# A nanobody against an archaeal CARDB domain

The surface this nanobody covers combines exposed strands, a short helix and neighbouring loops, with greasy side chains lying beside charged ones. It belongs to a CARDB domain-containing protein from an Archaeoglobales archaeon. All structures and binding effects here, however plausible, are computed predictions and have not been measured.

Target: MQLVAEEIRLSNPSPEAGESIKVHVKIYNSGEALKNVWVFFYWVPELIFNNQQLKKYLNPEYEIHKEFFEEFNSNTQKTVTFDWTVKEGFKGLFVYAEIQGD

Starting nanobody: QVQLQESGGGLVQSGGSLRLSCAASRNNYFILSMGWYRQAPGNQRELVASIFLTDRIKYVDSVKGRFTISRDIAENTVYLQMNSLNPEDTAVYYCKGTVLLGLRQRDYWGKGTQVTVSS

Co-folded model of the target and the binder:
């Protein structure tokens, strides 16, 4: 798997807690064609420098959105757009993908 | 660049045990999951076990109850405790790491370690 989030854009780049914003993400597959791919979106309340810190936030409290793609062809792009009501302490976004059934 | 180094393979009698280790190089990246795949001659590479940063674990049915995957997050290391080995477990065992570096997510593979179970 080789995926790149080529563009992450917030409708307001400096939002306040309680504000509803749109999140736009463009994802490019530079690897082989994928099937049954989940893409997960998390918010984090601190800068993340290691796996121990990241692990703290990979749970439902910090999950913003998830998107399923039955197919994600090689050298193609997917756009994900969703609304989010910003949480108190918001510092950053984290995005990753998993193959369902791995 | 992420480098995965397997160790702990070898020759063991049927019913015996082995412990595999895989260490990922330290760098400015996150390891989202690590796991073990195996390939016997003439077969496709198949999943054995994987562990996710979320603590989710998956095993192939044929090893459930005999193999245990674990990890040390601080050392970027995954382990596979293999008990009650039988000759059908004979294969090259490959470490796989799913890594996030900045906005790029990529899978990396180790070079493999041979496990041979004699009858």
């Amino acid at each position: 798997m080789q995926l790149v989030a080529e563009e992450i854009r917030l409708s307001n780049p400096s939002p306040e807690a309680g504000e509803s914003i749109k999140v736009h993400v463009k994802i490019y597959n530079s690897g082989e064609a994928l099937k049954n791919v989940w893409v997960f979106f998390y918010w984090v309340p601190e800068l993340i420098f290691n796996n121990q810190q990241l692990k703290k936030y990979l749970n439902p409290e910090y999950e913003i959105h998830k998107e399923f793609f039955e197919e994600f062809n090689s050298n193609t792009q997917k756009t994900v757009t969703f609304d989010w009501t910003v949480k108190e302490g918001f510092k950053g976004l984290f995005v990753y993908a998993e193959i369902q059934g791995d | 660049q992420v480098q995965l180094q397997e160790s702990g393979g070898g020759l063991v009698q049927s019913g015996g045990s082995l412990r595999l280790s895989c260490a990922a190089s330290r760098n400015n990246y996150f390891i989202l999951s690590m796991g073990w795949y195996r390939q016997a001659p003439g077969n496709q590479r198949e999943l054995v076990a994987s562990i996710f940063l979320t603590d989710r674990i998956k095993y192939v049915d044929s090893v459930k109850g005999r193999f245990t995957i674990s990890r040390d997050i601080a050392e970027n290391t995954v382990y596979l405790q293999m008990n009650s080995l039988n000759p059908e477990d004979t294969a090259v065992y490959y470490c796989k790491g799913t890594v996030l570096l900045g906005l790029r997510q990529r899978d990396y593979w180790g070079k493999g370690t041979q496990v041979t179970v004699s009858s």

Numbering is sequential along each chain, without antibody conventions. At the start, the binder's CDR1 loop meets the target around Ile48 to Leu54, CDR2 reaches from the helix to Glu98 and Asp102, and CDR3 pairs with the stretch from Met1 to Ala5. Each mutant alters the binder and is compared with the reference, the best design so far.

## F52W/T98S

F52W/T98S is predicted to bind more tightly and becomes the reference. Phe52 rests against the target's Glu98, and the larger Trp also reaches Tyr96. Neither Thr nor Ser at binder position 98 makes steady contact. The broader ring is a plausible cause, though the changes are not tested separately.

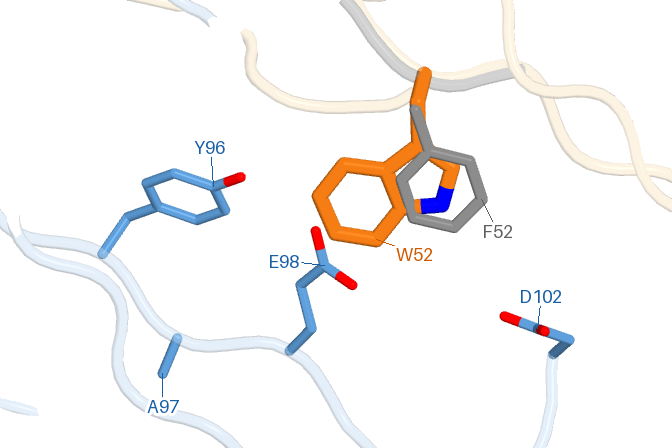
F52W beside target Tyr96, Glu98 and Asp102, with the old side chain gray, the new one orange and target residues blue. The close-ups each come from a single predicted structure, whose polar contacts are dashed; the text counts only contacts that most of the models share.

## F30Y/Q105Y

With F30Y/Q105Y, predicted affinity is much lower. Tyr30 hydrogen-bonds to the backbone of target Ile48 but gives up Phe49. Tyr105 keeps the backbone pairing with target Leu3, while trading glutamine's hydrogen bond to the Ala97 backbone for one to Val95. New hydrogen bonds need not repay what bulkier side chains disturb.

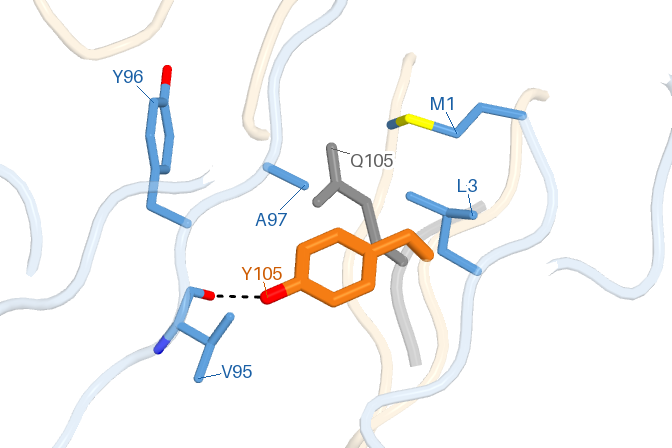
Q105Y among target Met1, Leu3, Val95, Tyr96 and Ala97.

## K58R/R106S

K58R/R106S leaves predicted affinity about the same, so the reference stays. Arg58 keeps lysine's hydrogen bond to the target's Gly101 backbone and adds a salt bridge to Asp102. Ser106 largely lets go of target Gln2. The effects may cancel, or both may be small.

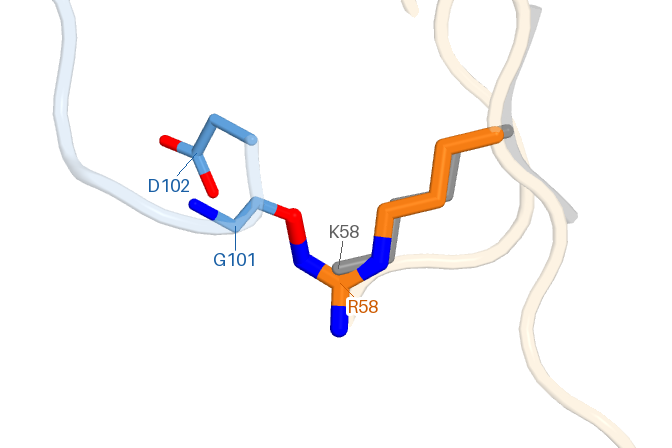
K58R next to target Gly101 and Asp102.

## L53R/R106A

L53R/R106A is predicted to bind far more weakly, and no reliable placement emerges. In the reference, Leu53 nestles against target Asn51, Leu54, Lys55 and Leu58, where arginine would bring positive charge to a greasy patch beside a lysine. Since the previous mutant tolerates shortening Arg106, position 53 is the likelier cause.

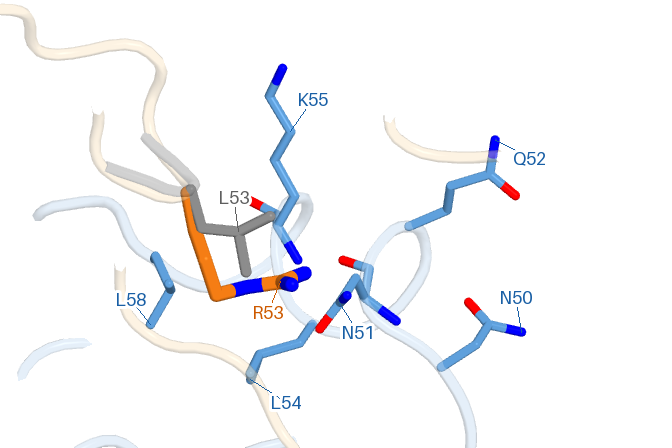
L53R, overlaid on the reference pose, near target Asn51, Leu54, Lys55 and Leu58.

## L53I/L103Q

Predicted affinity is much lower for L53I/L103Q, and the binder shifts. Ile53 keeps leucine's partners and adds target Tyr96, but Gln103 loses both the packing and the backbone hydrogen bond with target Ala5. Either isoleucine's different branching or glutamine's polarity could be responsible.

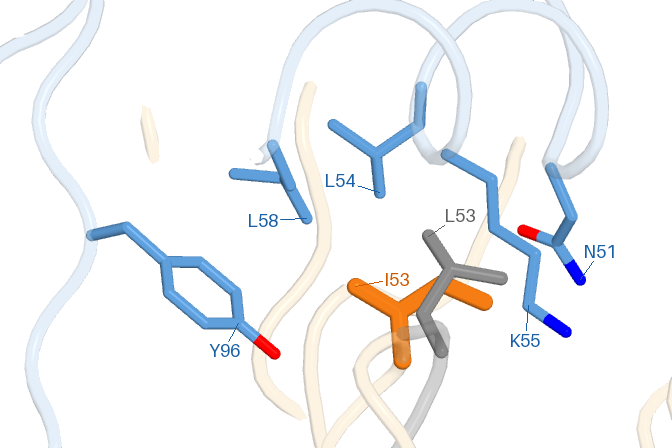
L53I against target Leu54, Lys55, Leu58 and Tyr96.

## L32F/L53F

L32F/L53F is expected to bind much more weakly, with its position on the target left uncertain. Leu32 lies against target Phe94 and Tyr96 in the reference, and Leu53 against the helix. Rigid rings preserve the greasy character but may not fit these spaces.

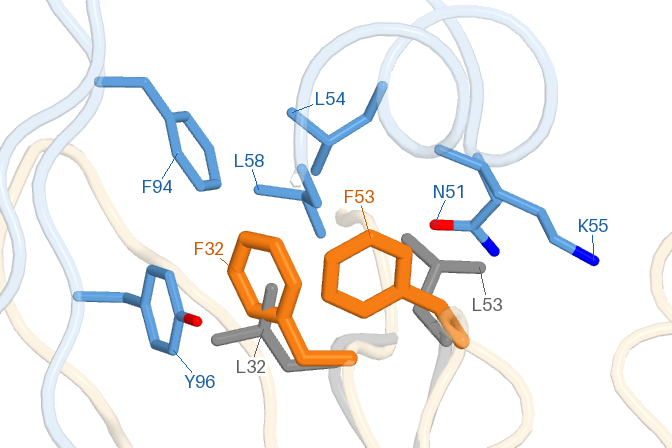
L32F and L53F, overlaid on the reference pose, near target Leu54, Leu58, Phe94 and Tyr96.

## Y29M/F30M

Y29M/F30M is predicted to bind more tightly and is carried forward as the reference. Tyr29 only grazes target Asn51, whereas Met29 forms a backbone-to-backbone hydrogen bond with it. Met30 keeps phenylalanine's contacts with target Ile48, Phe49, Asn50 and Leu54. Flexible methionines may let the loop settle better.

Elsewhere, the binder's Leu100 moves from Phe94 to Leu54 and Tyr96, while its Trp52 leaves Tyr96.

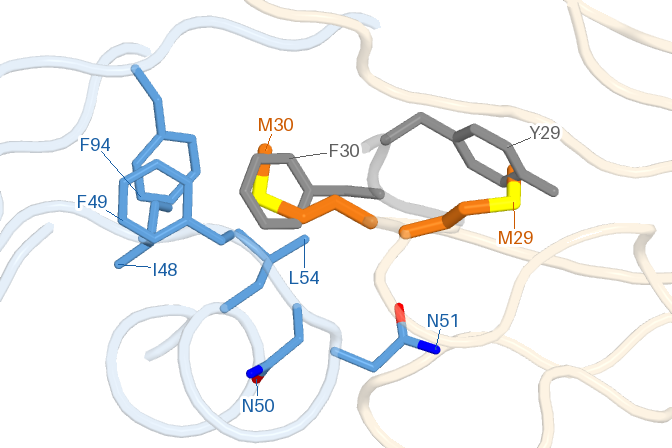
Y29M and F30M beside target Ile48, Phe49, Asn51 and Leu54.

## L100S/R106Y

For L100S/R106Y, predicted affinity is far lower. Ser100 touches target Phe94 but abandons Leu54 and Tyr96, and the binder's Met29 loses its backbone bond. Tyr106 still contacts target Gln2, as arginine does. The lost hydrophobic packing at position 100 seems the likelier explanation.

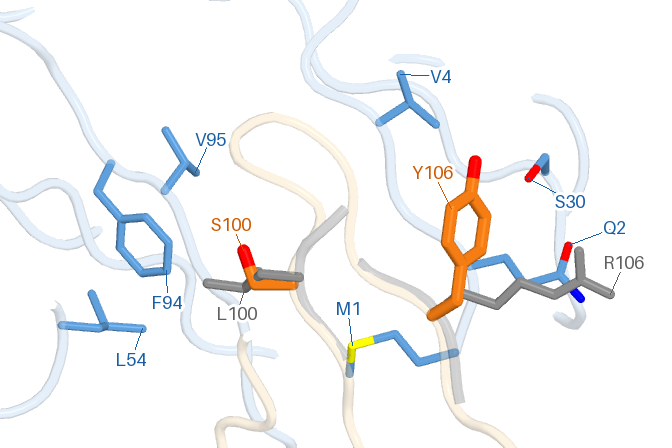
L100S and R106Y with target Met1, Gln2, Leu54 and Phe94.

## L100G/R104S

L100G/R104S is also predicted to bind much more weakly. Gly100 has no side chain to cover target Leu54 and Tyr96, while Ser104 retains arginine's contact with Val4. Together with the previous mutant, this suggests that position 100 needs hydrophobic bulk.

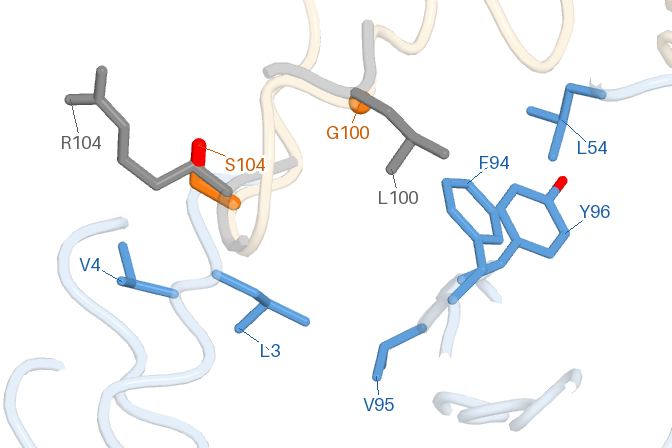
L100G and R104S near target Val4, Leu54, Phe94 and Tyr96.

## M30F/I31F

M30F/I31F has much lower predicted affinity. Phe30 keeps methionine's partners, and Phe31 preserves the backbone hydrogen bond to target Asn51. However, the binder's Met29 loses its own bond to Asn51, and Leu100 leaves Leu54 and Tyr96. Adjacent rings may unsettle the surrounding loops.

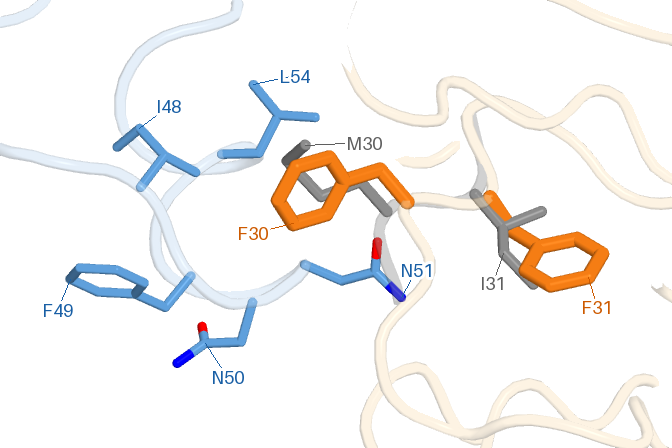
M30F and I31F by target Ile48, Phe49, Asn51 and Leu54.

## I31A/L103I

Predicted affinity is essentially unchanged with I31A/L103I, and the reference is kept. Ala31 still bonds to target Asn51 through its backbone, which needs no large side chain. Ile103 keeps the pairing with target Ala5 and packs against Val4 and Ala5. The Met29 backbone bond disappears here too, so its loss need not be costly.

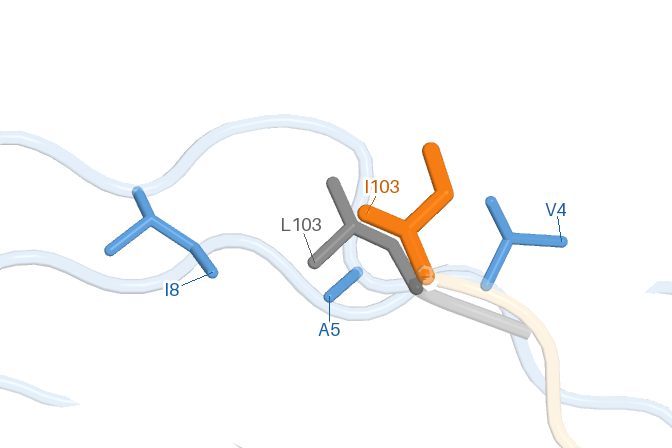
L103I beside target Val4, Ala5 and Ile8.

## L103M/D107N

L103M/D107N is predicted to bind far more weakly and finds no dependable binding position. In the reference, Leu103 and Asp107 fasten the ends of the CDR3 pairing, at target Ala5 and Met1. Asparagine removes a negative charge that may suit the target's amino terminus, although Met103 could also contribute.

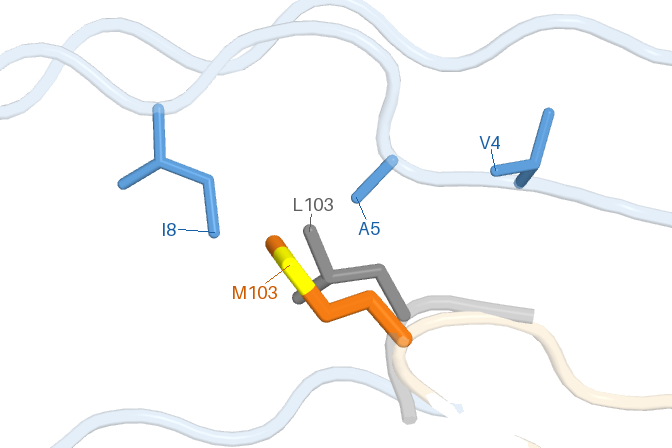
L103M, overlaid on the reference pose, near target Val4, Ala5 and Ile8.

## L32Y/R104V

With L32Y/R104V, predicted affinity is much lower. Tyr32 stays on target Tyr96 and adds a hydrogen bond to the Ala97 backbone, while Val104 remains on Val4. However, the binder's Trp52 slips from Glu98 to Asp102, and Thr54 leaves Leu58. A ring at position 32 may crowd CDR2.

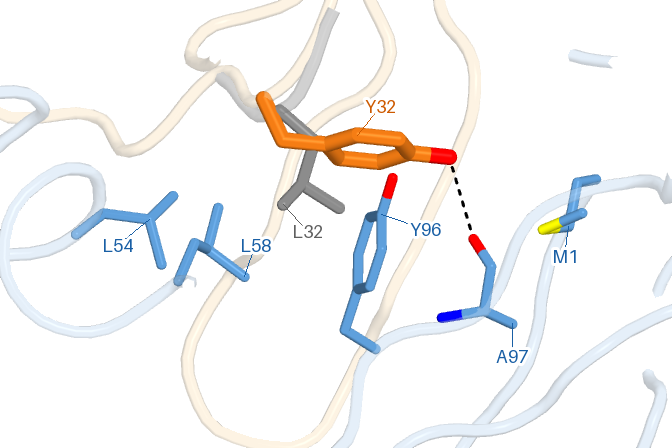
L32Y near target Leu58, Tyr96 and Ala97.

## N28Q/R106K

N28Q/R106K is predicted to bind about as well as the reference, which remains in place. Both Asn28 and Gln28 merely brush the target near Phe49, and Lys106 preserves arginine's charge and its contact with Gln2. These conservative changes sit at the rim of the interface.

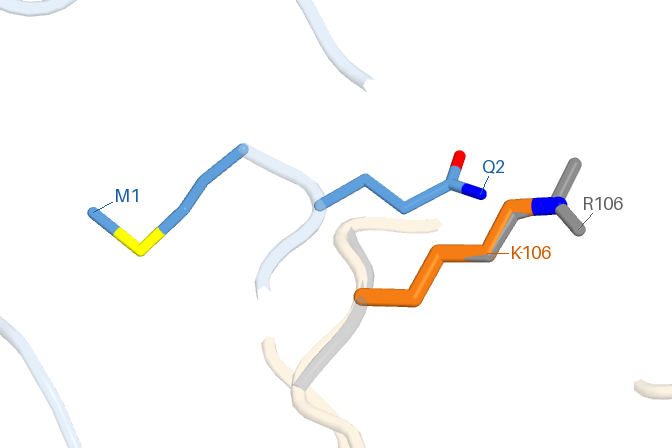
R106K next to target Met1 and Gln2.

## L53H/R56H

Predicted affinity is far lower for L53H/R56H, and the complex cannot be modelled with confidence. His53 replaces the leucine against the target helix with a polar ring. His56, shorter and mostly uncharged, is unlikely to reproduce arginine's salt bridge to target Glu98 or its hydrogen bond to the Asp102 backbone.

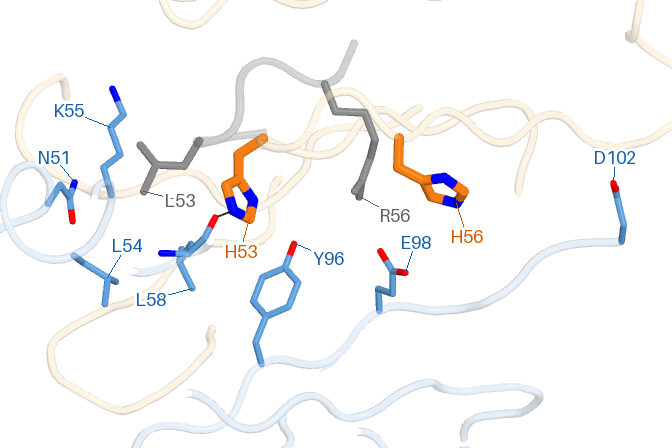
L53H and R56H, overlaid on the reference pose, near target Leu54, Leu58, Glu98 and Asp102.

## L103F/R104F

L103F/R104F is predicted to bind more weakly. Phe103 keeps the backbone bond to target Ala5 and reaches Ile8, while Phe104 adds Gln2 to the existing Val4 contact. Meanwhile, the binder's Leu100 comes away from Leu54 and Tyr96, which may outweigh the extra packing.

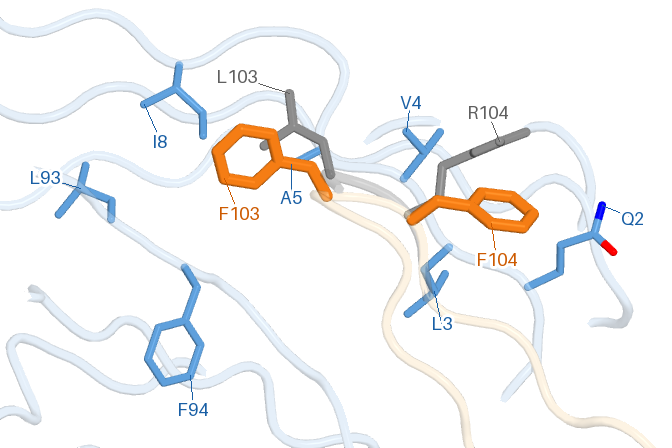
L103F and R104F along target Gln2, Val4, Ala5 and Ile8.

## What this target wants from a binder

The best design combines F52W/T98S with Y29M/F30M. Its modelled interface is confident, and it is predicted to bind more tightly than the starting nanobody.

Final nanobody: QVQLQESGGGLVQSGGSLRLSCAASRNNMMILSMGWYRQAPGNQRELVASIWLTDRIKYVDSVKGRFTISRDIAENTVYLQMNSLNPEDTAVYYCKGSVLLGLRQRDYWGKGTQVTVSS

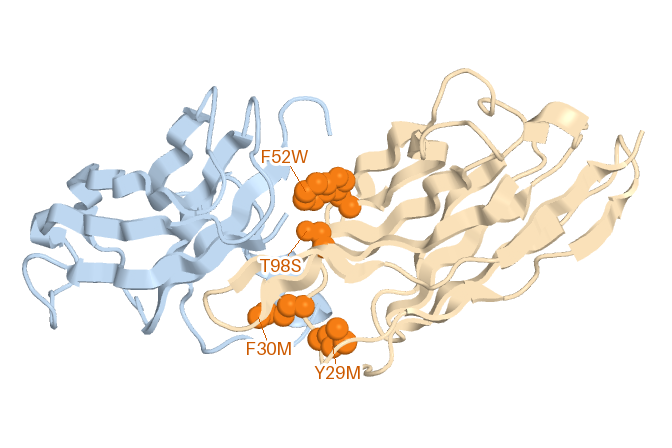
The final complex, with the target pale blue, the binder pale orange and side chains differing from the start as orange spheres.

Because changes come in pairs, individual preferences remain inferences. The predictions favor non-aromatic hydrophobic side chains over the target's Leu54, Leu58 and Tyr96, supplied by the binder's Met30, Leu32, Leu53 and Leu100. Every mutant replacing one of these three leucines has much lower predicted affinity. The favored design also has Met29 beside target Asn51, Trp52 against Glu98, and salt bridges from Asp55 to target Lys55 and from Arg56 to Glu98.

Along the target's first strand, the predictions favor intact CDR3 backbone pairing, with Leu or Ile at binder position 103, Gln105 and Asp107. Arg104 is best retained, though its role is unclear. Positions 28, 31, 58 and 106 appear to accept conservative or, at 31 and 106, smaller replacements. The modelled results argue against shrinking Leu100, replacing Leu53, or crowding positions 30 to 32 and 103 to 105 with aromatic rings, even when those rings add contacts.